# A nanobody against a VCBS repeat-containing protein: design review

A leucine on a surface strand marked the middle of this site, with a phenylalanine and a glycine-rich loop to one side. The target was a VCBS repeat-containing protein from unclassified Candidatus Riflebacteria, possibly a single domain of it, and the binder was a 116-residue nanobody. All structures and effects on binding were computed, and none was tested by experiment.

Target sequence: MKIITSALVLILTGFTTLAAQSPERSVIAELPHGKLVLERSIIPDGLAFNDRITLEQGNEAVEIFESEGRAIQQVIAEDLDGDGTSELLVQMDLGGSGGFREFELLQFKEGVYLPVWLDTGYVAGEASIADRDGSGQKRVYIQYADTEAEPQTEETAVFEFTGGTLQRVQGL

Starting nanobody: QLQLVESGGGLVQAGGSMRLSCAASGSVPDYFMGWHRQAPGKQRELVAAIYGEKTLVDDSVKGRFTISRDNTKNTVYLQMNSLKVEDTAVYYCARNFIGPNPQRYWGQGTQVTVSS

Here is the predicted structure of the unmutated complex.
């Protein structure tokens, strides 16, 4: 039996209507230990107010993340340290017109997800997780705009999971 | 215990200037300090931030707002010039610890009101 869990995350945004009291619900991923659900509160003026990620396990649900005024754009679930349990990389927009993105990594420990890494200030930052060199090691790639360069350039920050957190890979 | 204290808000006429201050108690390395704002019924948005020698400024206020710091006072400033009515909001100072022990701290906010 082969179980391959590739996290493909779709984030639904942009709803404007008379708000119901219930958050809009979308399934982010189905993991071996539960279903990840994004719950988005939409207020009457149509702006996302607060995003929450819930882990659903049968009939039980545990809130594992609250965005605190940041808009969740995607959540990538991948097993970065090889322990059989996916880490969660949360990509968020900080609002406004600058396209500033922030990233948190959550690790599953003793039945809960705990934050183990944060980085921020990426212009138009987009994250992916892949084994691009075929080594068997998955890395985090953040593609972003270097708006201080002239002309503006696209850059990539590369991280690997080591020592319980993400560390920037030098020279890549 | 880290505390962030904003000051300098108030009422100002359009076209005027105002300077906000955010003083932090205690010294903490490897941090990102930012000014966010939230108008009634709107999502909180990043206005400007400083991390090390780098600054970020939202396009909507670029050329009008400047962020700076005084490390001897552990204080970050937001200089706001050519203020517009749409700049009216509660302004929050925030600090994010970058790296393996992420924590986020918010100040209590200071009201800025720009009258036409």
């Amino acid at each position: 039996m082969k179980i391959i869990t590739s996290a493909l995350v779709l984030i639904l945004t942009g709803f404007t209507t008379l708000a119901a009291q219930s958050p809009e619900r979308s399934v982010i991923a189905e993991l071996p230990h539960g279903k990840l659900v994004l719950e988005r509160s939409i207020i009457p003026d149509g702006l996302a107010f607060n995003d929450r990620i819930t882990l659903e396990q049968g009939n039980e649900a545990v809130e594992i993340f609250e965005s605190e005024g940041r808009a969740i754009q995607q959540v990538i679930a991948e097993d970065l340290d090889g322990d059989g349990t996916s880490e969660l990389l949360v990509q968020m927009d900080l609002g406004g017109s600058g396209g500033f993105r922030e990233f948190e990594l959550l690790q599953f420990k003793e039945g809960v997800y705990l934050p183990v890494w944060l980085d921020t200030g990426y212009v138009a930052g987009e994250a992916s997780i892949a084994d691009r060199d075929g080594s068997g090691q998955k890395r985090v790639y953040i593609q972003y705009a270097d708006t201080e360069a002239e002309p503006q350039t696209e850059e990539t920050a590369v991280f690997e999971f080591t020592g319980g957190t993400l560390q920037r890979v030098q020279g890549l | 215990q880290l505390q962030l204290v904003e000051s300098g808000g108030g009422l100002v006429q359009a076209g005027g200037s105002m300077r906000l201050s955010c003083a932090a108690s205690g010294s903490v390395p490897d941090y990102f300090m930012g000014w966010h704002r939230q108008a009634p019924g709107k999502q909180r948005e990043l206005v400007a931030a400083i991390y090390g020698e780098k600054t970020l400024v939202d396009d909507s206020v670029k050329g009008r707002f400047t962020i700076s710091r005084d490390n001897t006072k552990n204080t970050v400033y937001l200089q706001m010039n050519s203020l517009k009515v749409e700049d009216t909001a509660v302004y929050y100072c925030a600090r994010n610890f970058i790296g393996p022990n992420p924590q986020r701290y918010w100040g209590q906010g200071t009201q800025v009101t720009v009258s036409s």

Numbering runs sequentially along each chain and follows no antibody scheme. Each mutant was made from the best design so far, called the baseline, and compared with it.

## CDR3 and CDR1 along the target's strand

The first mutant was F97L+R104W, in CDR3. Binder F97 had only grazed target L118, while binder R104 formed a salt bridge with target E102 close to the like charge of target R70. Provided both changes were present, the binder's hold was predicted to loosen. The mutant could not be placed reliably. Losing the salt bridge may have outweighed any relief from repulsion, but neither change was tried alone.

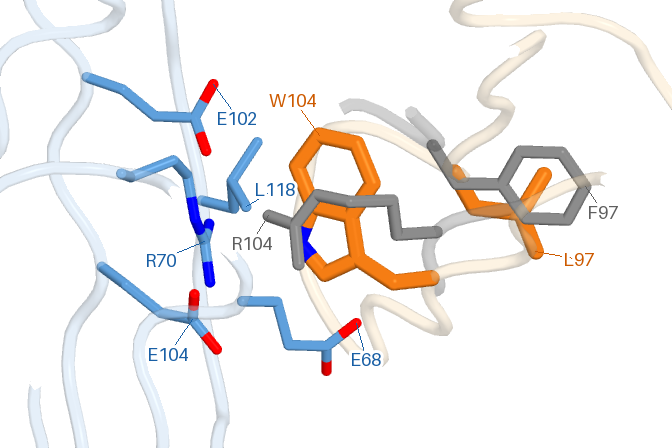
F97L+R104W, with old side chains in gray, new ones in orange, and target E68, R70, E102, E104 and L118 in blue. The close-ups each come from a single predicted structure, whose polar contacts are dashed; only those that persist from model to model count as bonds in the text.

P102Y replaced a CDR3 proline that lay against target P115, V116, W117 and L118. With P102Y, predicted binding came out weaker than for the baseline. The tyrosine covered the same residues, and binder Y51 gained a hydrogen bond to the backbone of target T120. The contacts did not explain the loss, though proline's stiffness may have helped shape the loop.

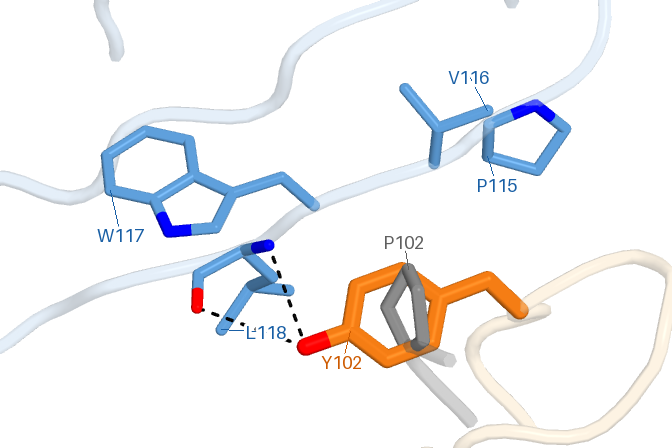
P102Y beside target P115, V116, W117 and L118.

In CDR1, F32T exchanged a ring that rested on target T120 and G121 for a small polar side chain. Against the target, this mutant was predicted to perform far worse than the baseline. No dependable pose emerged. Glycine leaves the backbone open to a flat ring, and threonine probably could not cover that patch.

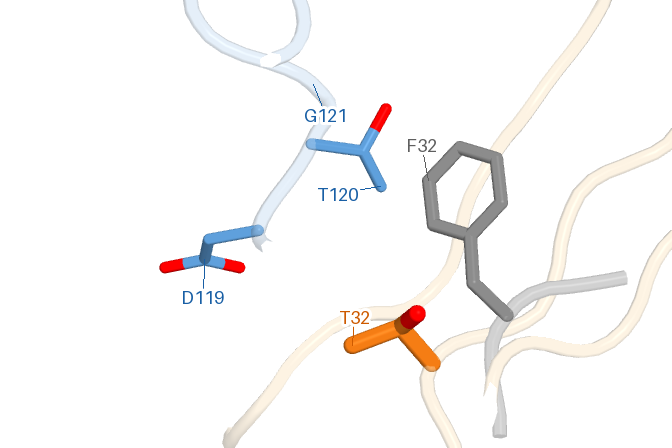
F32T with target D119, T120 and G121.

G99A added a methyl group where CDR3 made a backbone-to-backbone hydrogen bond with target L118. Once alanine was present, the modelled hold loosened sharply. The binding geometry was uncertain, but so close an approach may have required glycine's small size or its freedom of backbone angles.

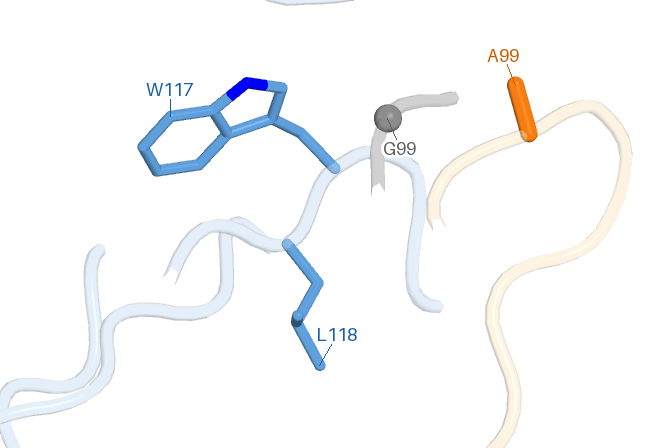
G99A laid onto the earlier design's pose, beside target W117 and L118.

## The margins of the CDRs

V57A shortened a CDR2 residue that only brushed target F100. With V57A, computed binding came out weaker, and the starting design remained the baseline. There was no trustworthy pose to explain this. The valine may have supported its binder neighbours, L56 on target F100 and D58 on the glycine-rich loop.

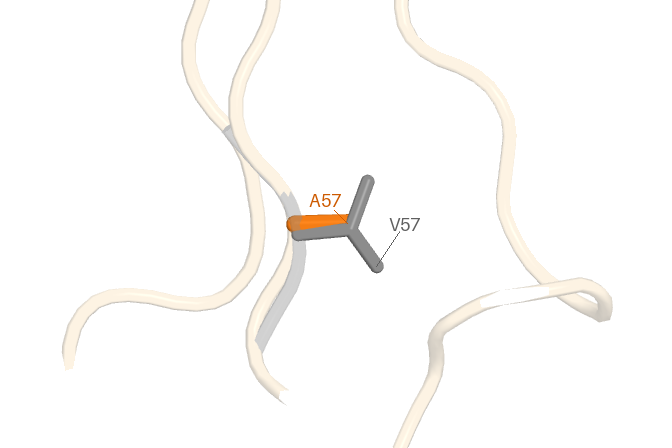
V57A, with no target residue close enough to be drawn.

F97D put an acid in place of the CDR3 phenylalanine that skimmed target L118. This mutant performed better against the target in the predictions and became the baseline. The aspartate itself hardly met L118, but neighbouring binder I98 now packed against it. Removing a bulky, little-used ring may have let the loop settle closer.

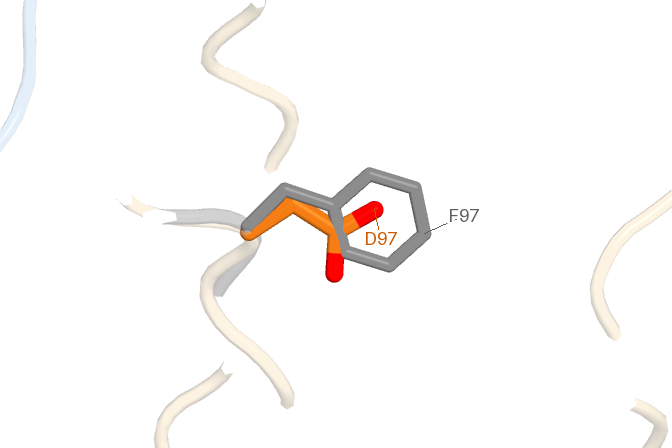
F97D, with no target residue near enough to appear.

P29S changed a CDR1 proline that had no lasting contact with the target. Provided serine was present, the hold was expected to tighten, and the change was carried forward with F97D. The serine made no steady contact either, so any benefit was presumably indirect, perhaps through the shape of CDR1.

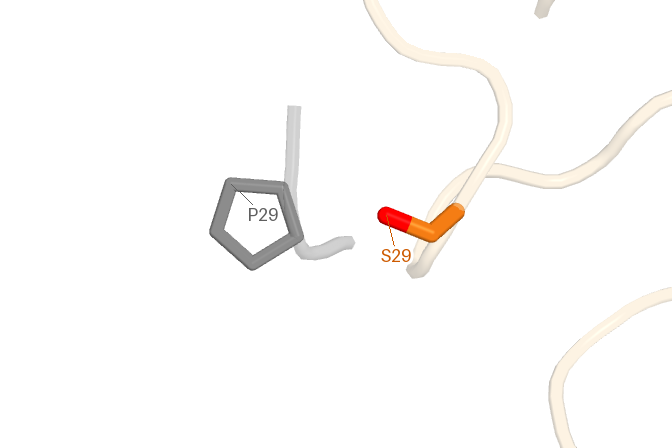
P29S, with the old binder laid onto the new pose and no target residue within drawing distance.

## Around target L118, T120 and T165

N96Y+P102E altered two CDR3 positions. In this baseline, binder N96 touched target L118, and binder P102 spanned target P115 through L118. With the pair, predicted binding came out far weaker, and no credible pose was found. Tyrosine may have crowded the strand, or glutamate may have suited the largely nonpolar patch poorly, but their effects could not be separated.

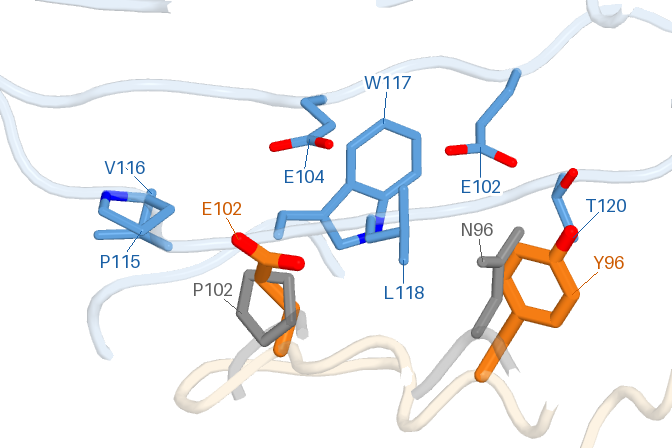
N96Y+P102E among target E102, P115, V116, W117, L118 and T120.

F32T was then tried in the baseline carrying P29S+F97D, where the ring still lay on target T120 and G121. Against the target, the mutant was predicted to perform worse than that baseline. This time a pose was available, in which threonine kept T120 but lost G121. That supported the idea that the ring's reach mattered.

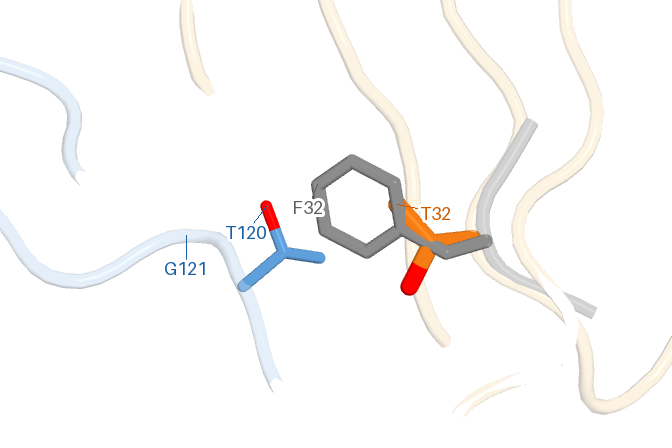
F32T next to target T120 and G121.

F32I offered the same target pair, T120 and G121, a branched hydrophobic side chain in place of the ring. When isoleucine was present, the computed hold loosened greatly, and the complex had no well-defined arrangement. Taken with the threonine mutants, this suggested that the patch needed a broad, flat partner and that hydrophobicity alone was insufficient.

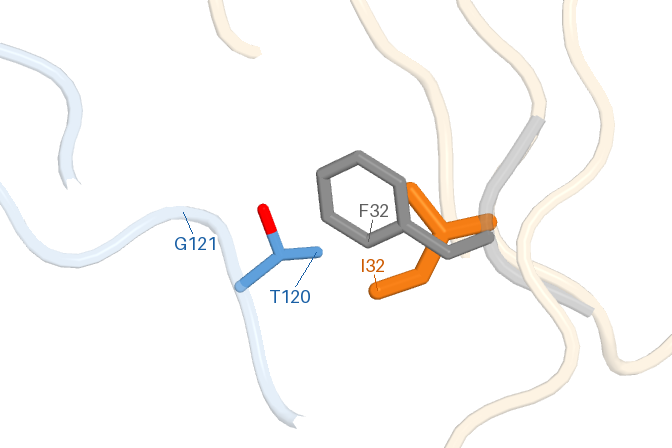
F32I next to target T120 and G121.

P100A replaced the CDR3 proline that leaned on target T165. With P100A, modelled binding came out about equal to the baseline, and the change was not kept. Alanine preserved the contact, while binder G41 gained a backbone hydrogen bond with target G46. A small nonpolar side chain seemed to be enough here.

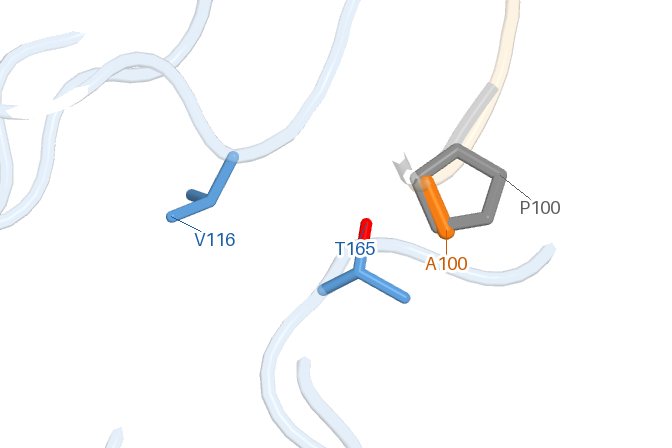
P100A with target V116 and T165.

G99R placed a long, charged side chain on the residue whose backbone bonded to target L118. The mutant's predicted performance against the target fell far below the baseline's. It could not be positioned with confidence, which, as with alanine, fitted a loop with little tolerance for a side chain at this point.

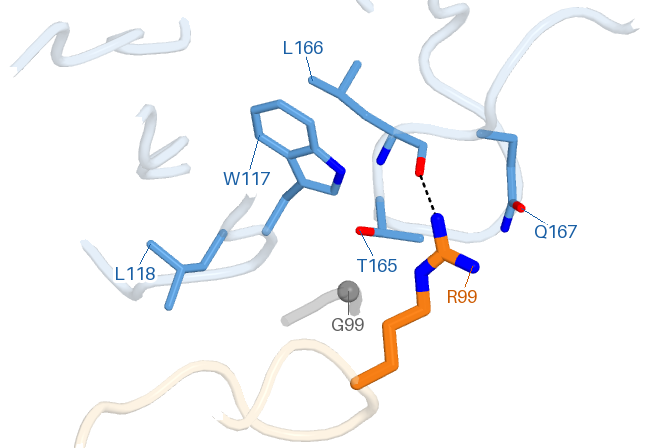
G99R near target W117, L118, T165, L166 and Q167.

N96V+Q103G changed two CDR3 residues by target L118, which the asparagine packed against and the glutamine scarcely reached. Provided both changes were present, the hold was predicted to tighten, and this mutant became the baseline. Binder V96 contacted target T120 as well as L118, G103 stayed marginal, and framework R44 gained packing on target G69. A compact nonpolar side chain plausibly suited the leucine and the threonine's methyl group, although the glycine could also have helped by relaxing the loop.

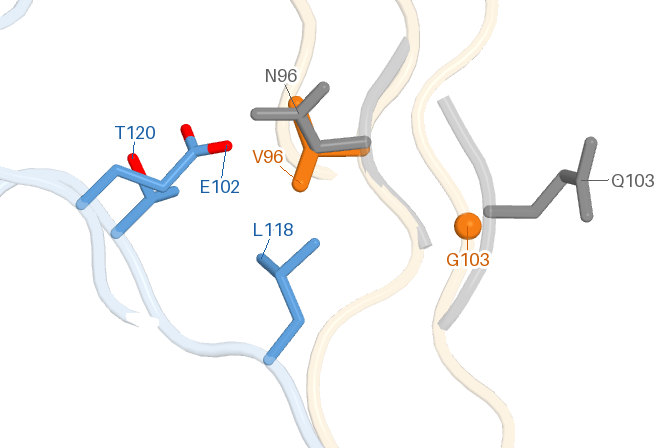
N96V+Q103G with target E102, L118 and T120.

## From the target's strand to its glycine-rich loop

L56K+P102H replaced a CDR2 leucine lying on target F100 and G121, along with the CDR3 proline on target P115 through L118. With these changes, predicted binding came out weaker than for the baseline. The lysine kept target F100 and lost G121, adding a hydrogen bond to T147 and a salt bridge with E148. The histidine retained the proline's contacts and bonded to the backbone of target P115.

Elsewhere, binder D59 engaged target S97 and binder R104 packed against target E102, but binder E45 and D58 lost their bonds to the backbones of target G96 and G98, respectively. The new polar contacts apparently did not repay what was lost, though neither change could be blamed alone.

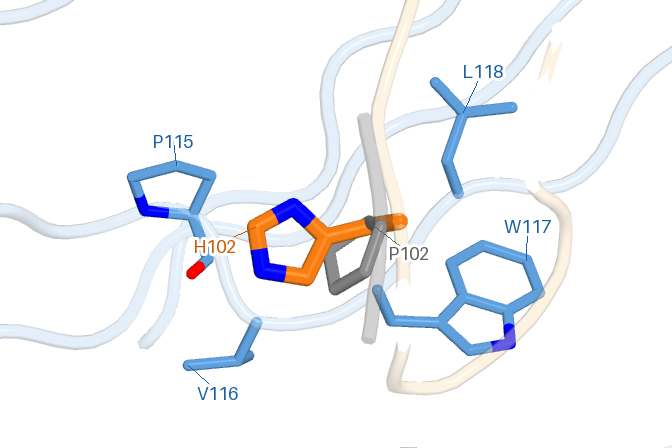
P102H beside target P115, V116, W117 and L118.

G99V introduced a branched side chain at the glycine paired with the backbone of target L118. Against the target, this mutant was computed to perform far worse than the baseline. The valine made no stable contact, and the hydrogen bond disappeared. Binder I98, P100 and P102 lost their packing on target D119, T165 and L118, respectively, while binder Q43 picked up target A71. The side chain seemed to have pushed this stretch of CDR3 off the strand.

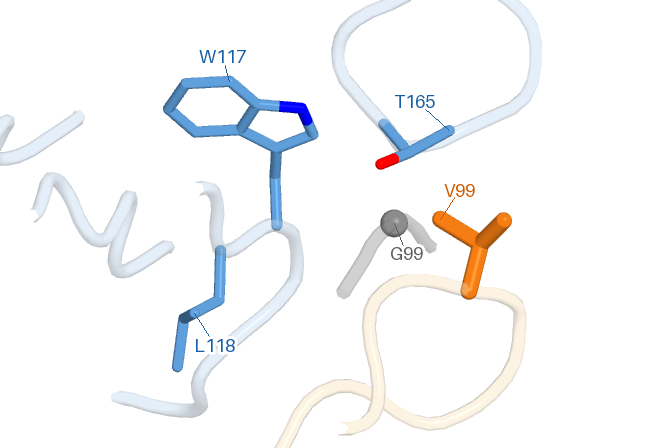
G99V with target W117, L118 and T165.

V57W+D58S changed adjacent CDR2 residues. Binder V57 had lightly touched target F100, while binder D58 packed against target G96 and hydrogen-bonded to S97 and the backbones of S97 and G98. Provided both changes were present, the binder's grip was expected to stay about the same, so the baseline was retained.

The tryptophan still made little contact with target F100, and the serine kept only a bond to target S97. Binder D59 gained a backbone bond to that residue and binder W106 packed against target E68, while binder E45 lost its bond to target G96. Gains and losses may have cancelled.

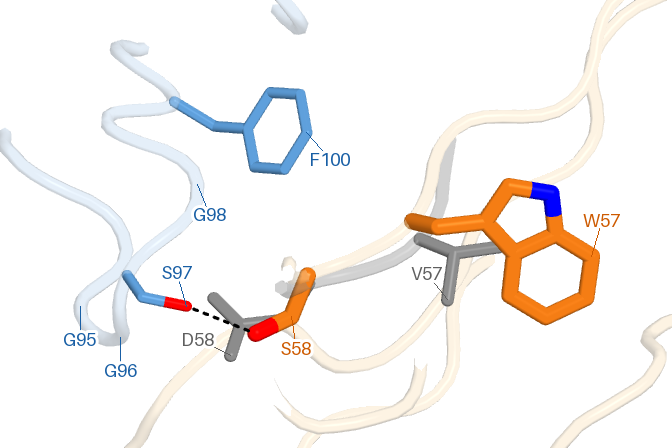
V57W+D58S beside target G95, G96, S97, G98 and F100.

## The interface as a whole

The best design carried P29S+N96V+F97D+Q103G. It was predicted to bind far better than the starting nanobody, and its interface was modelled with confidence.

Final nanobody: QLQLVESGGGLVQAGGSMRLSCAASGSVSDYFMGWHRQAPGKQRELVAAIYGEKTLVDDSVKGRFTISRDNTKNTVYLQMNSLKVEDTAVYYCARVDIGPNPGRYWGQGTQVTVSS

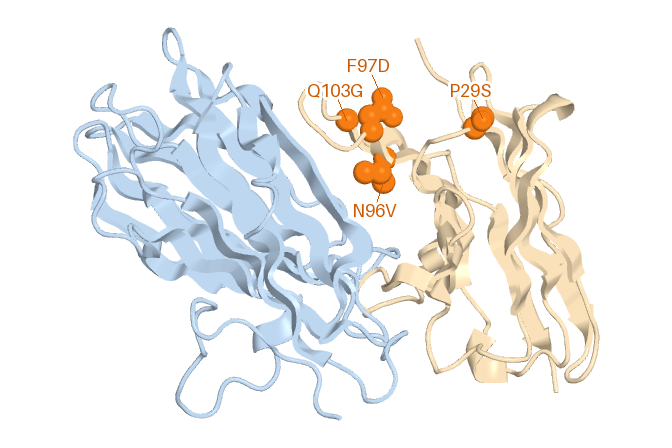
The final complex, with the target in pale blue, the binder in pale orange, and side chains that differ from the start as orange spheres.

The predictions favored a CDR3 lying close along the target's strand at L118, with glycine at binder position 99 for the backbone hydrogen bond and proline at 102 for packing. They preferred aspartate to phenylalanine at binder 97, favored valine at 96 together with glycine at 103, and accepted proline or alanine at 100. In CDR1, they favored serine at 29 and a phenylalanine ring at 32 over target T120 and G121.

In the best model, binder L46 and L56 supplied nonpolar cover for target F100, binder E45 and D58 hydrogen-bonded to the glycine-rich loop, and binder R104 paired with target E102. Framework R44 and L46 also made backbone bonds to target G69 and L94. None of these binder positions was varied alone, so their preferences were less certain.

The predictions argued against adding a side chain at binder 99, putting a smaller branched residue at 32, trimming 57 to alanine or replacing the proline at 102. Overall, they favored a close fit to the target's backbone and nonpolar patches, and extra hydrogen bonds did not by themselves signal a better design.